Q: How can a nanobody grip a site where greasy side chains lie among charged and polar groups? The target is a DUF7336 domain-containing protein from Lysobacter.

Target sequence: MSKVFILHHLHVVPGGDEDVKLLGVYNSDSRAREAVARFNKQLGFRDLPGIVAPGSETVEGFHITEYELDEDVQGWADGYVSG

Starting nanobody: QVQLVESGGGLVQAGGSLRLSCAASGRTLRPITMAWFRQAPGKEREFVAAVNIFGPIRYADSVKGRFTISRDNAKNTVFLQMNSLKPEDTAVYYCAAVYYSTRDFRPEDFDYWGQGTQVTVSS

A: It has to cover nonpolar surface without stranding polar groups away from water. The structures and binding effects described here, however plausible, are computed rather than measured. Numbering runs sequentially along each chain, with no antibody scheme, and all mutations are in the nanobody.

Q: In CDR2, Phe54 rests against the target's His8, Val20 and His63, and makes a backbone hydrogen bond with its Tyr67. Does Phe54Gln tighten or loosen binding?

A: The prediction is much looser binding, with no reliable pose. A polar amide probably cannot replace the ring's broad nonpolar face.

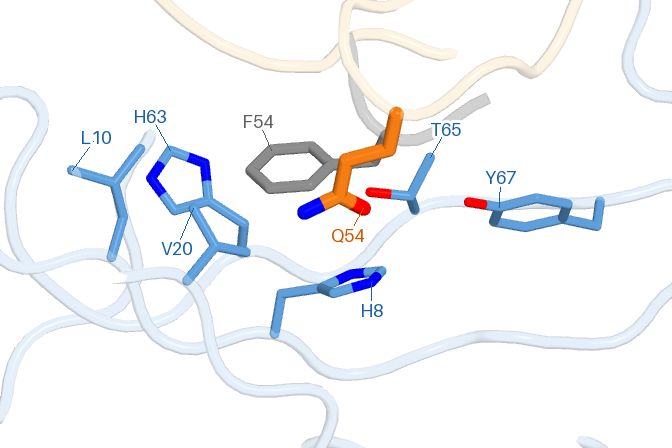
Phe54Gln overlaid on the earlier pose near target His8, Val20 and His63, with the old side chain gray, the new one orange and target residues blue. In every panel, a dashed line is a polar contact in that particular model; the discussion ignores those that don't recur across predictions.

Q: The next mutant pairs Phe54His with Ser101Ala, in CDR3, where the serine only grazes the target's Ile64 and Thr65. How does it rank against the starting design?

A: Far below in predicted binding, and its placement is uncertain. Histidine's smaller, more polar ring may fit poorly, though the mutations cannot be judged separately.

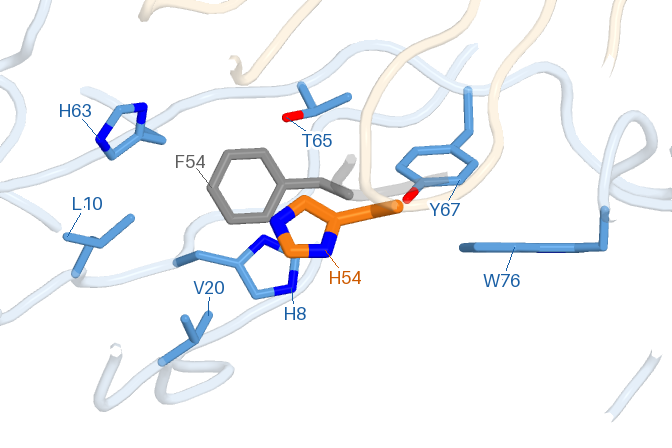
Phe54His beside target His8, Val20 and His63.

Q: True or false: Phe54Leu, at that same contact with the target's histidines and valine, changes binding very little.

A: False; predicted binding deteriorates, though less severely. No dependable pose emerges. Leucine is greasy, but perhaps lacks the ring's reach and flatness.

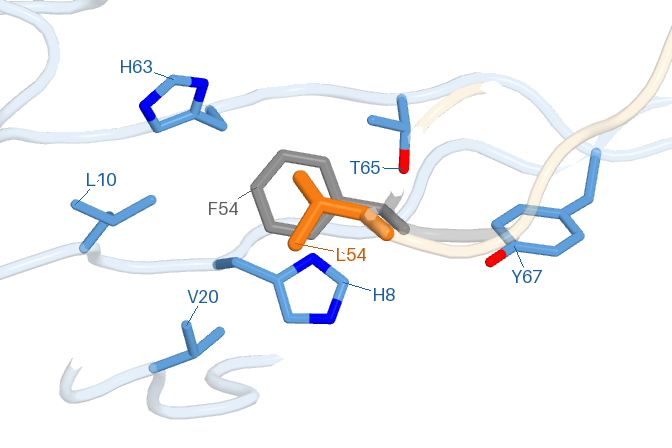
Phe54Leu beside target His8, Val20 and His63.

Q: Arg103, in CDR3, touches the target's Phe5 and Glu66 and forms a salt bridge with its Asp29. How would Arg103Asn change the interaction?

A: It likely wouldn't, according to the prediction. Asparagine touches and hydrogen-bonds to Glu66, which may offset the lost contacts. The starting sequence remains the working design.

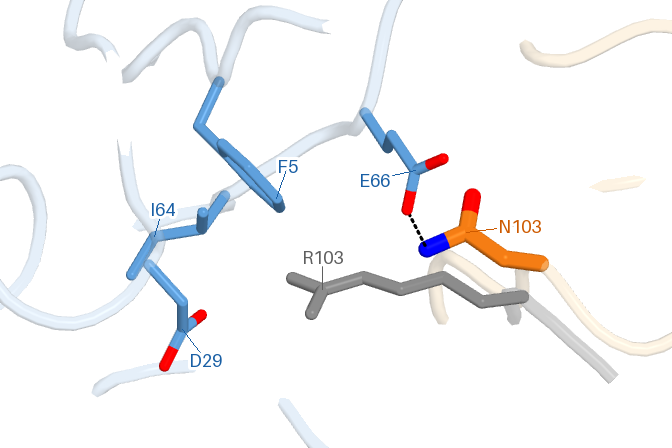
Arg103Asn near target Phe5, Asp29 and Glu66.

Q: Ile57, in CDR2, meets the target's Gln74, and Tyr99, in CDR3, its Val59. With Ile57Met and Tyr99Asn together, is binding tighter or looser?

A: Tighter in the model, and both are carried forward. Met57 reaches Val73 as well as Gln74, while Asn99 still touches Val59. The nanobody's Gly55 gains a backbone-to-backbone hydrogen bond with Gln74, and its Ser101 settles against Thr65, although Leu29 leaves Val12 and Arg103 loses the Asp29 bridge. Flexible methionine may help CDR2 seat, but this mutant alone cannot divide the credit.

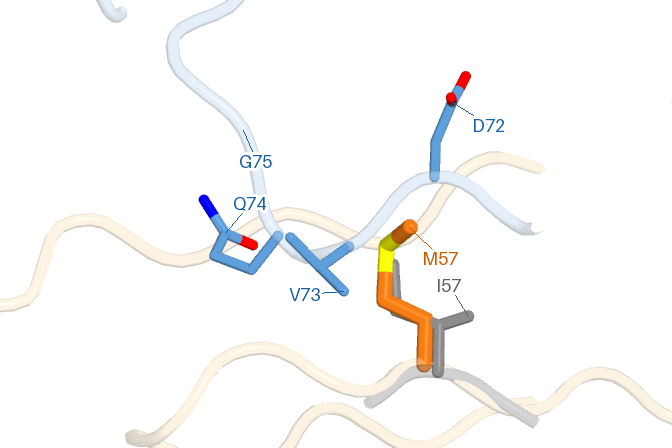
Ile57Met beside target Val73 and Gln74.

Q: Gly55 now bonds to the backbone of the target's Gln74. Where does Gly55Tyr rank against the working design?

A: Far lower in predicted binding, without a trustworthy pose. Glycine allows close approach and unusual backbone angles, and tyrosine could spoil either.

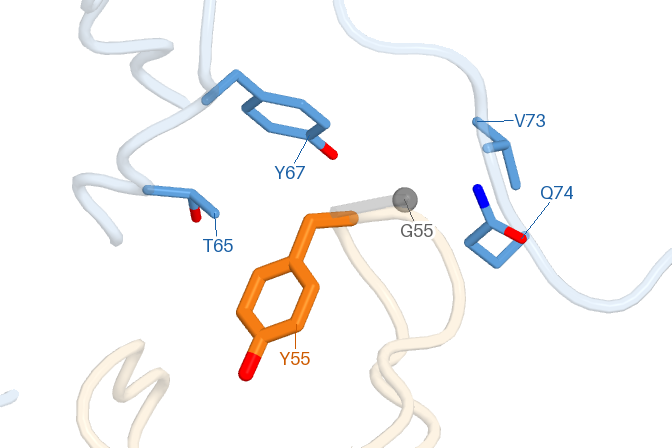
Gly55Tyr near target Tyr67, Val73 and Gln74.

Q: Leu29, in CDR1, has no steady contact, while Phe54 lies against the target's His8, Val20 and His63. True or false: Leu29Gly with Phe54Asp makes little difference.

A: False; computed binding falls sharply and the pose is unresolved. Burying a carboxylate in the ring's place is probably costly, though glycine could also loosen CDR1.

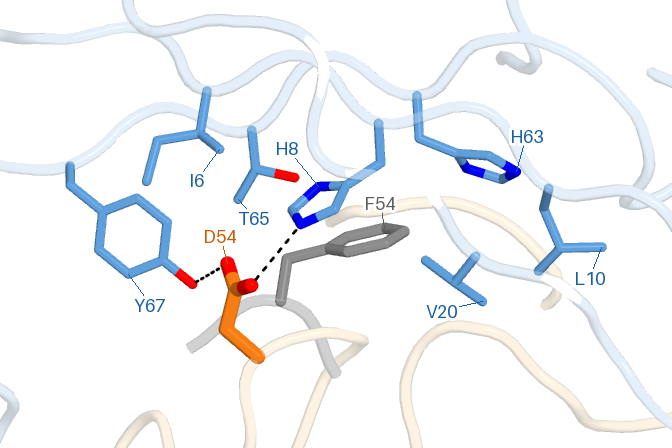
Phe54Asp beside target His8, Val20 and His63.

Q: Met57 touches the target's Val73 and Gln74. What would reverting it, Met57Ile, do to the interaction?

A: It is predicted to weaken it. Isoleucine touches both residues, and the nanobody's Leu29 picks up Gly16, but the Gly55–Gln74 hydrogen bond disappears. So methionine itself contributes, perhaps because its unbranched chain lets the backbones meet.

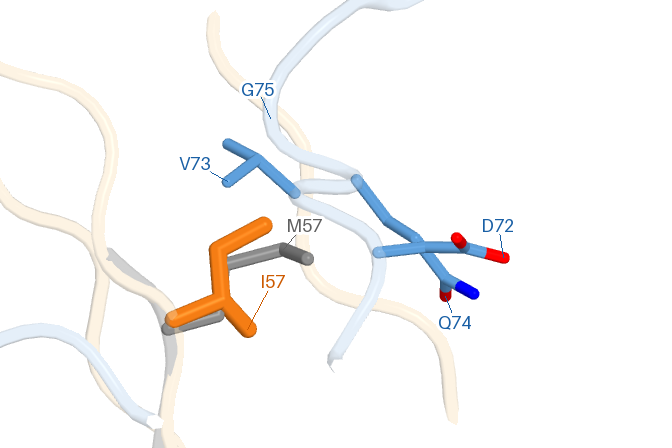
Met57Ile beside target Val73 and Gln74.

Q: Pro56, in CDR2, nestles against the target's Thr65 and Tyr67. Does Pro56Ala tighten or loosen binding?

A: It loosens it greatly, by the look of the model, leaving no clear pose. Proline likely supplies both contact surface and a stiff turn.

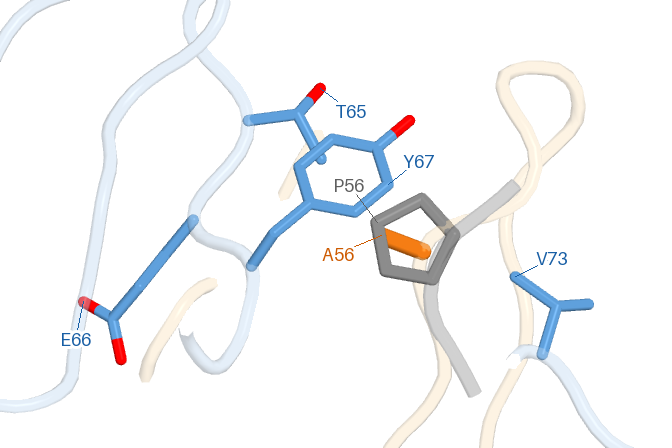
Pro56Ala beside target Thr65 and Tyr67.

Q: Ser101 now touches and hydrogen-bonds to the target's Thr65. How should Ser101Pro rank?

A: Far beneath the working design in predicted binding, with its position in doubt. Proline has neither a hydroxyl nor a backbone NH, and may also distort CDR3.

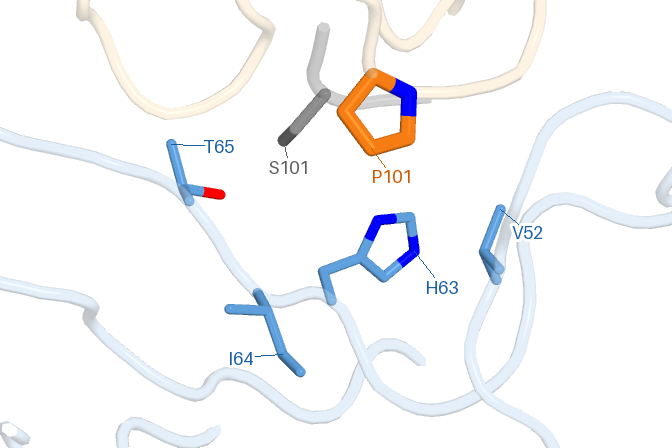
Ser101Pro near target Ile64 and Thr65.

Q: Asn52, in CDR2, just brushes the target's Thr65, and Met57 contacts its Val73 and Gln74. True or false: Asn52Thr with Met57Ile leaves binding much as it is.

A: False; predicted binding drops steeply, and no convincing pose remains. Met57Ile alone costs less, so threonine probably adds harm, perhaps by disturbing the loop's shape.

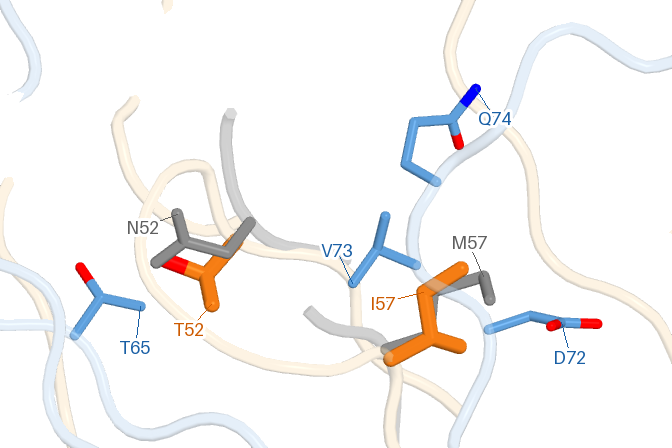
Asn52Thr and Met57Ile overlaid on the earlier pose near target Thr65, Val73 and Gln74.

Q: How would Phe54Met change the interaction, where the ring meets the target's His8, Val20 and His63?

A: It is expected to weaken it greatly, and the complex has no settled arrangement. As with leucine, greasiness seems insufficient without a large, rigid ring.

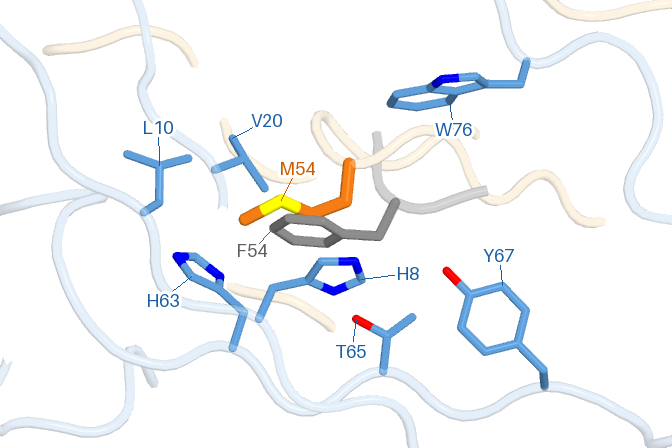
Phe54Met beside target His8, Val20 and His63.

Q: Ile53, in CDR2, has no lasting contact with the target. With Ile53Phe, is binding tightened or loosened?

A: Tightened, the prediction says, and this becomes the working design. Phe53 lies against the target's Glu18 and Val20. The longer side chain apparently spans a gap, extending the nonpolar patch beside Phe54.

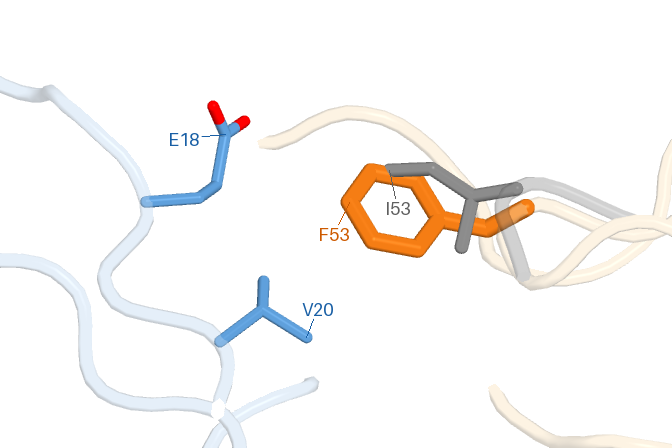
Ile53Phe beside target Glu18 and Val20.

Q: Thr33, in CDR1, also lacks a steady contact. How does Thr33Asp rank?

A: Above the working design in predicted binding, so it is kept. Asp33 makes no steady contact either. Elsewhere, Phe54 gains the target's Leu10, and Asn99 touches Thr58 and hydrogen-bonds to the backbone of Ser56, while Arg103 loses a salt bridge with Glu66. The effect looks indirect, and the contacts do not reveal its cause.

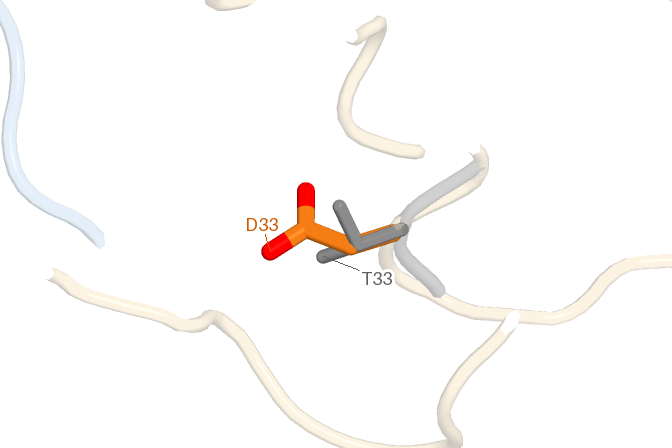
Thr33Asp, with no target residue close enough to be drawn.

Q: Asn99 thus bonds to the target's Ser56 backbone and touches its Thr58 and Val59. True or false: Asn99Phe changes binding very little.

A: False; modelled binding worsens. Phe99 retains only Val59, and new contacts from the nanobody's Leu29 to Val12 and Val59 evidently don't compensate. This target loop seems to suit a small hydrogen-bonding partner.

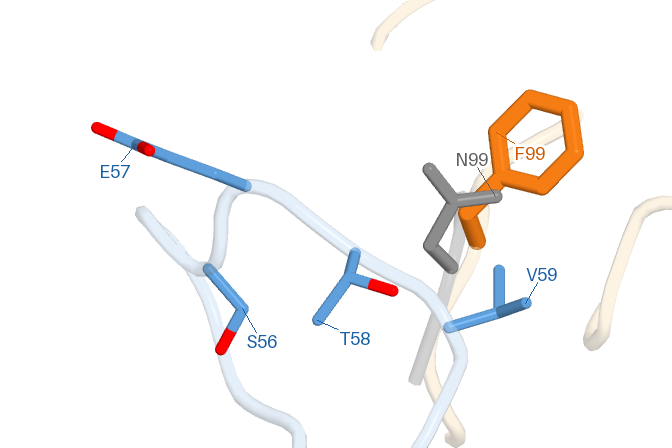
Asn99Phe beside target Ser56, Thr58 and Val59.

Q: Ile32, in CDR1, leans on the target's Val59 and His63, and Asn99 holds that Ser56 bond. How would Ile32Gln with Asn99Val affect the interaction?

A: They are predicted to weaken it greatly, with no credible pose. Glutamine makes a greasy contact polar, and valine's side chain cannot hydrogen-bond. Either or both could be responsible.

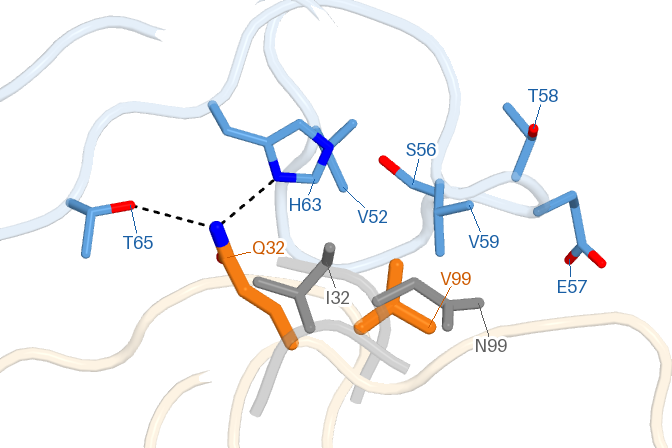
Ile32Gln and Asn99Val near target Ser56, Val59 and His63.

Q: Which design comes out best overall?

A: The one carrying Thr33Asp, Ile53Phe, Ile57Met and Tyr99Asn. Its predicted binding is far better than the starting design's, and its interface is modelled with confidence.

Final nanobody: QVQLVESGGGLVQAGGSLRLSCAASGRTLRPIDMAWFRQAPGKEREFVAAVNFFGPMRYADSVKGRFTISRDNAKNTVFLQMNSLKPEDTAVYYCAAVNYSTRDFRPEDFDYWGQGTQVTVSS

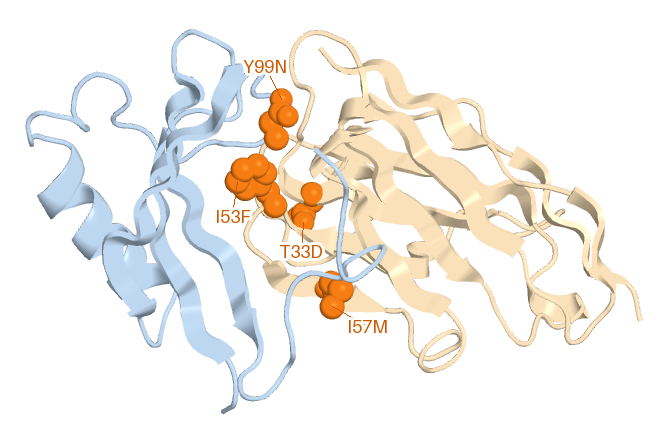
The final complex, with the target pale blue, the nanobody pale orange and side chains that differ from the start as orange spheres.

Q: What does this target want from a binder?

A: The predictions favor a closely fitted CDR2. Phenylalanines at 53 and 54 cover the target's His8, Leu10, Glu18, Val20 and His63. Gly55 bonds to the backbone of Gln74, Pro56 rests on Thr65 and Tyr67, and unbranched Met57 lies along Val73 and Gln74.

Around that core, they favor small polar side chains in CDR3, with Asn99 at the target's Ser56 backbone and Ser101 at its Thr65. Asp33 appears to help indirectly. Nonpolar Ile32 and Asn52 are worth keeping, though neither is changed alone. Position 103 tolerates asparagine in the starting design, so its salt bridge looks dispensable there.

They disfavor polar or aliphatic replacements for Phe54, bulk at 55, losing proline at 56, isoleucine at 57, a greasy side chain at 99 and proline at 101.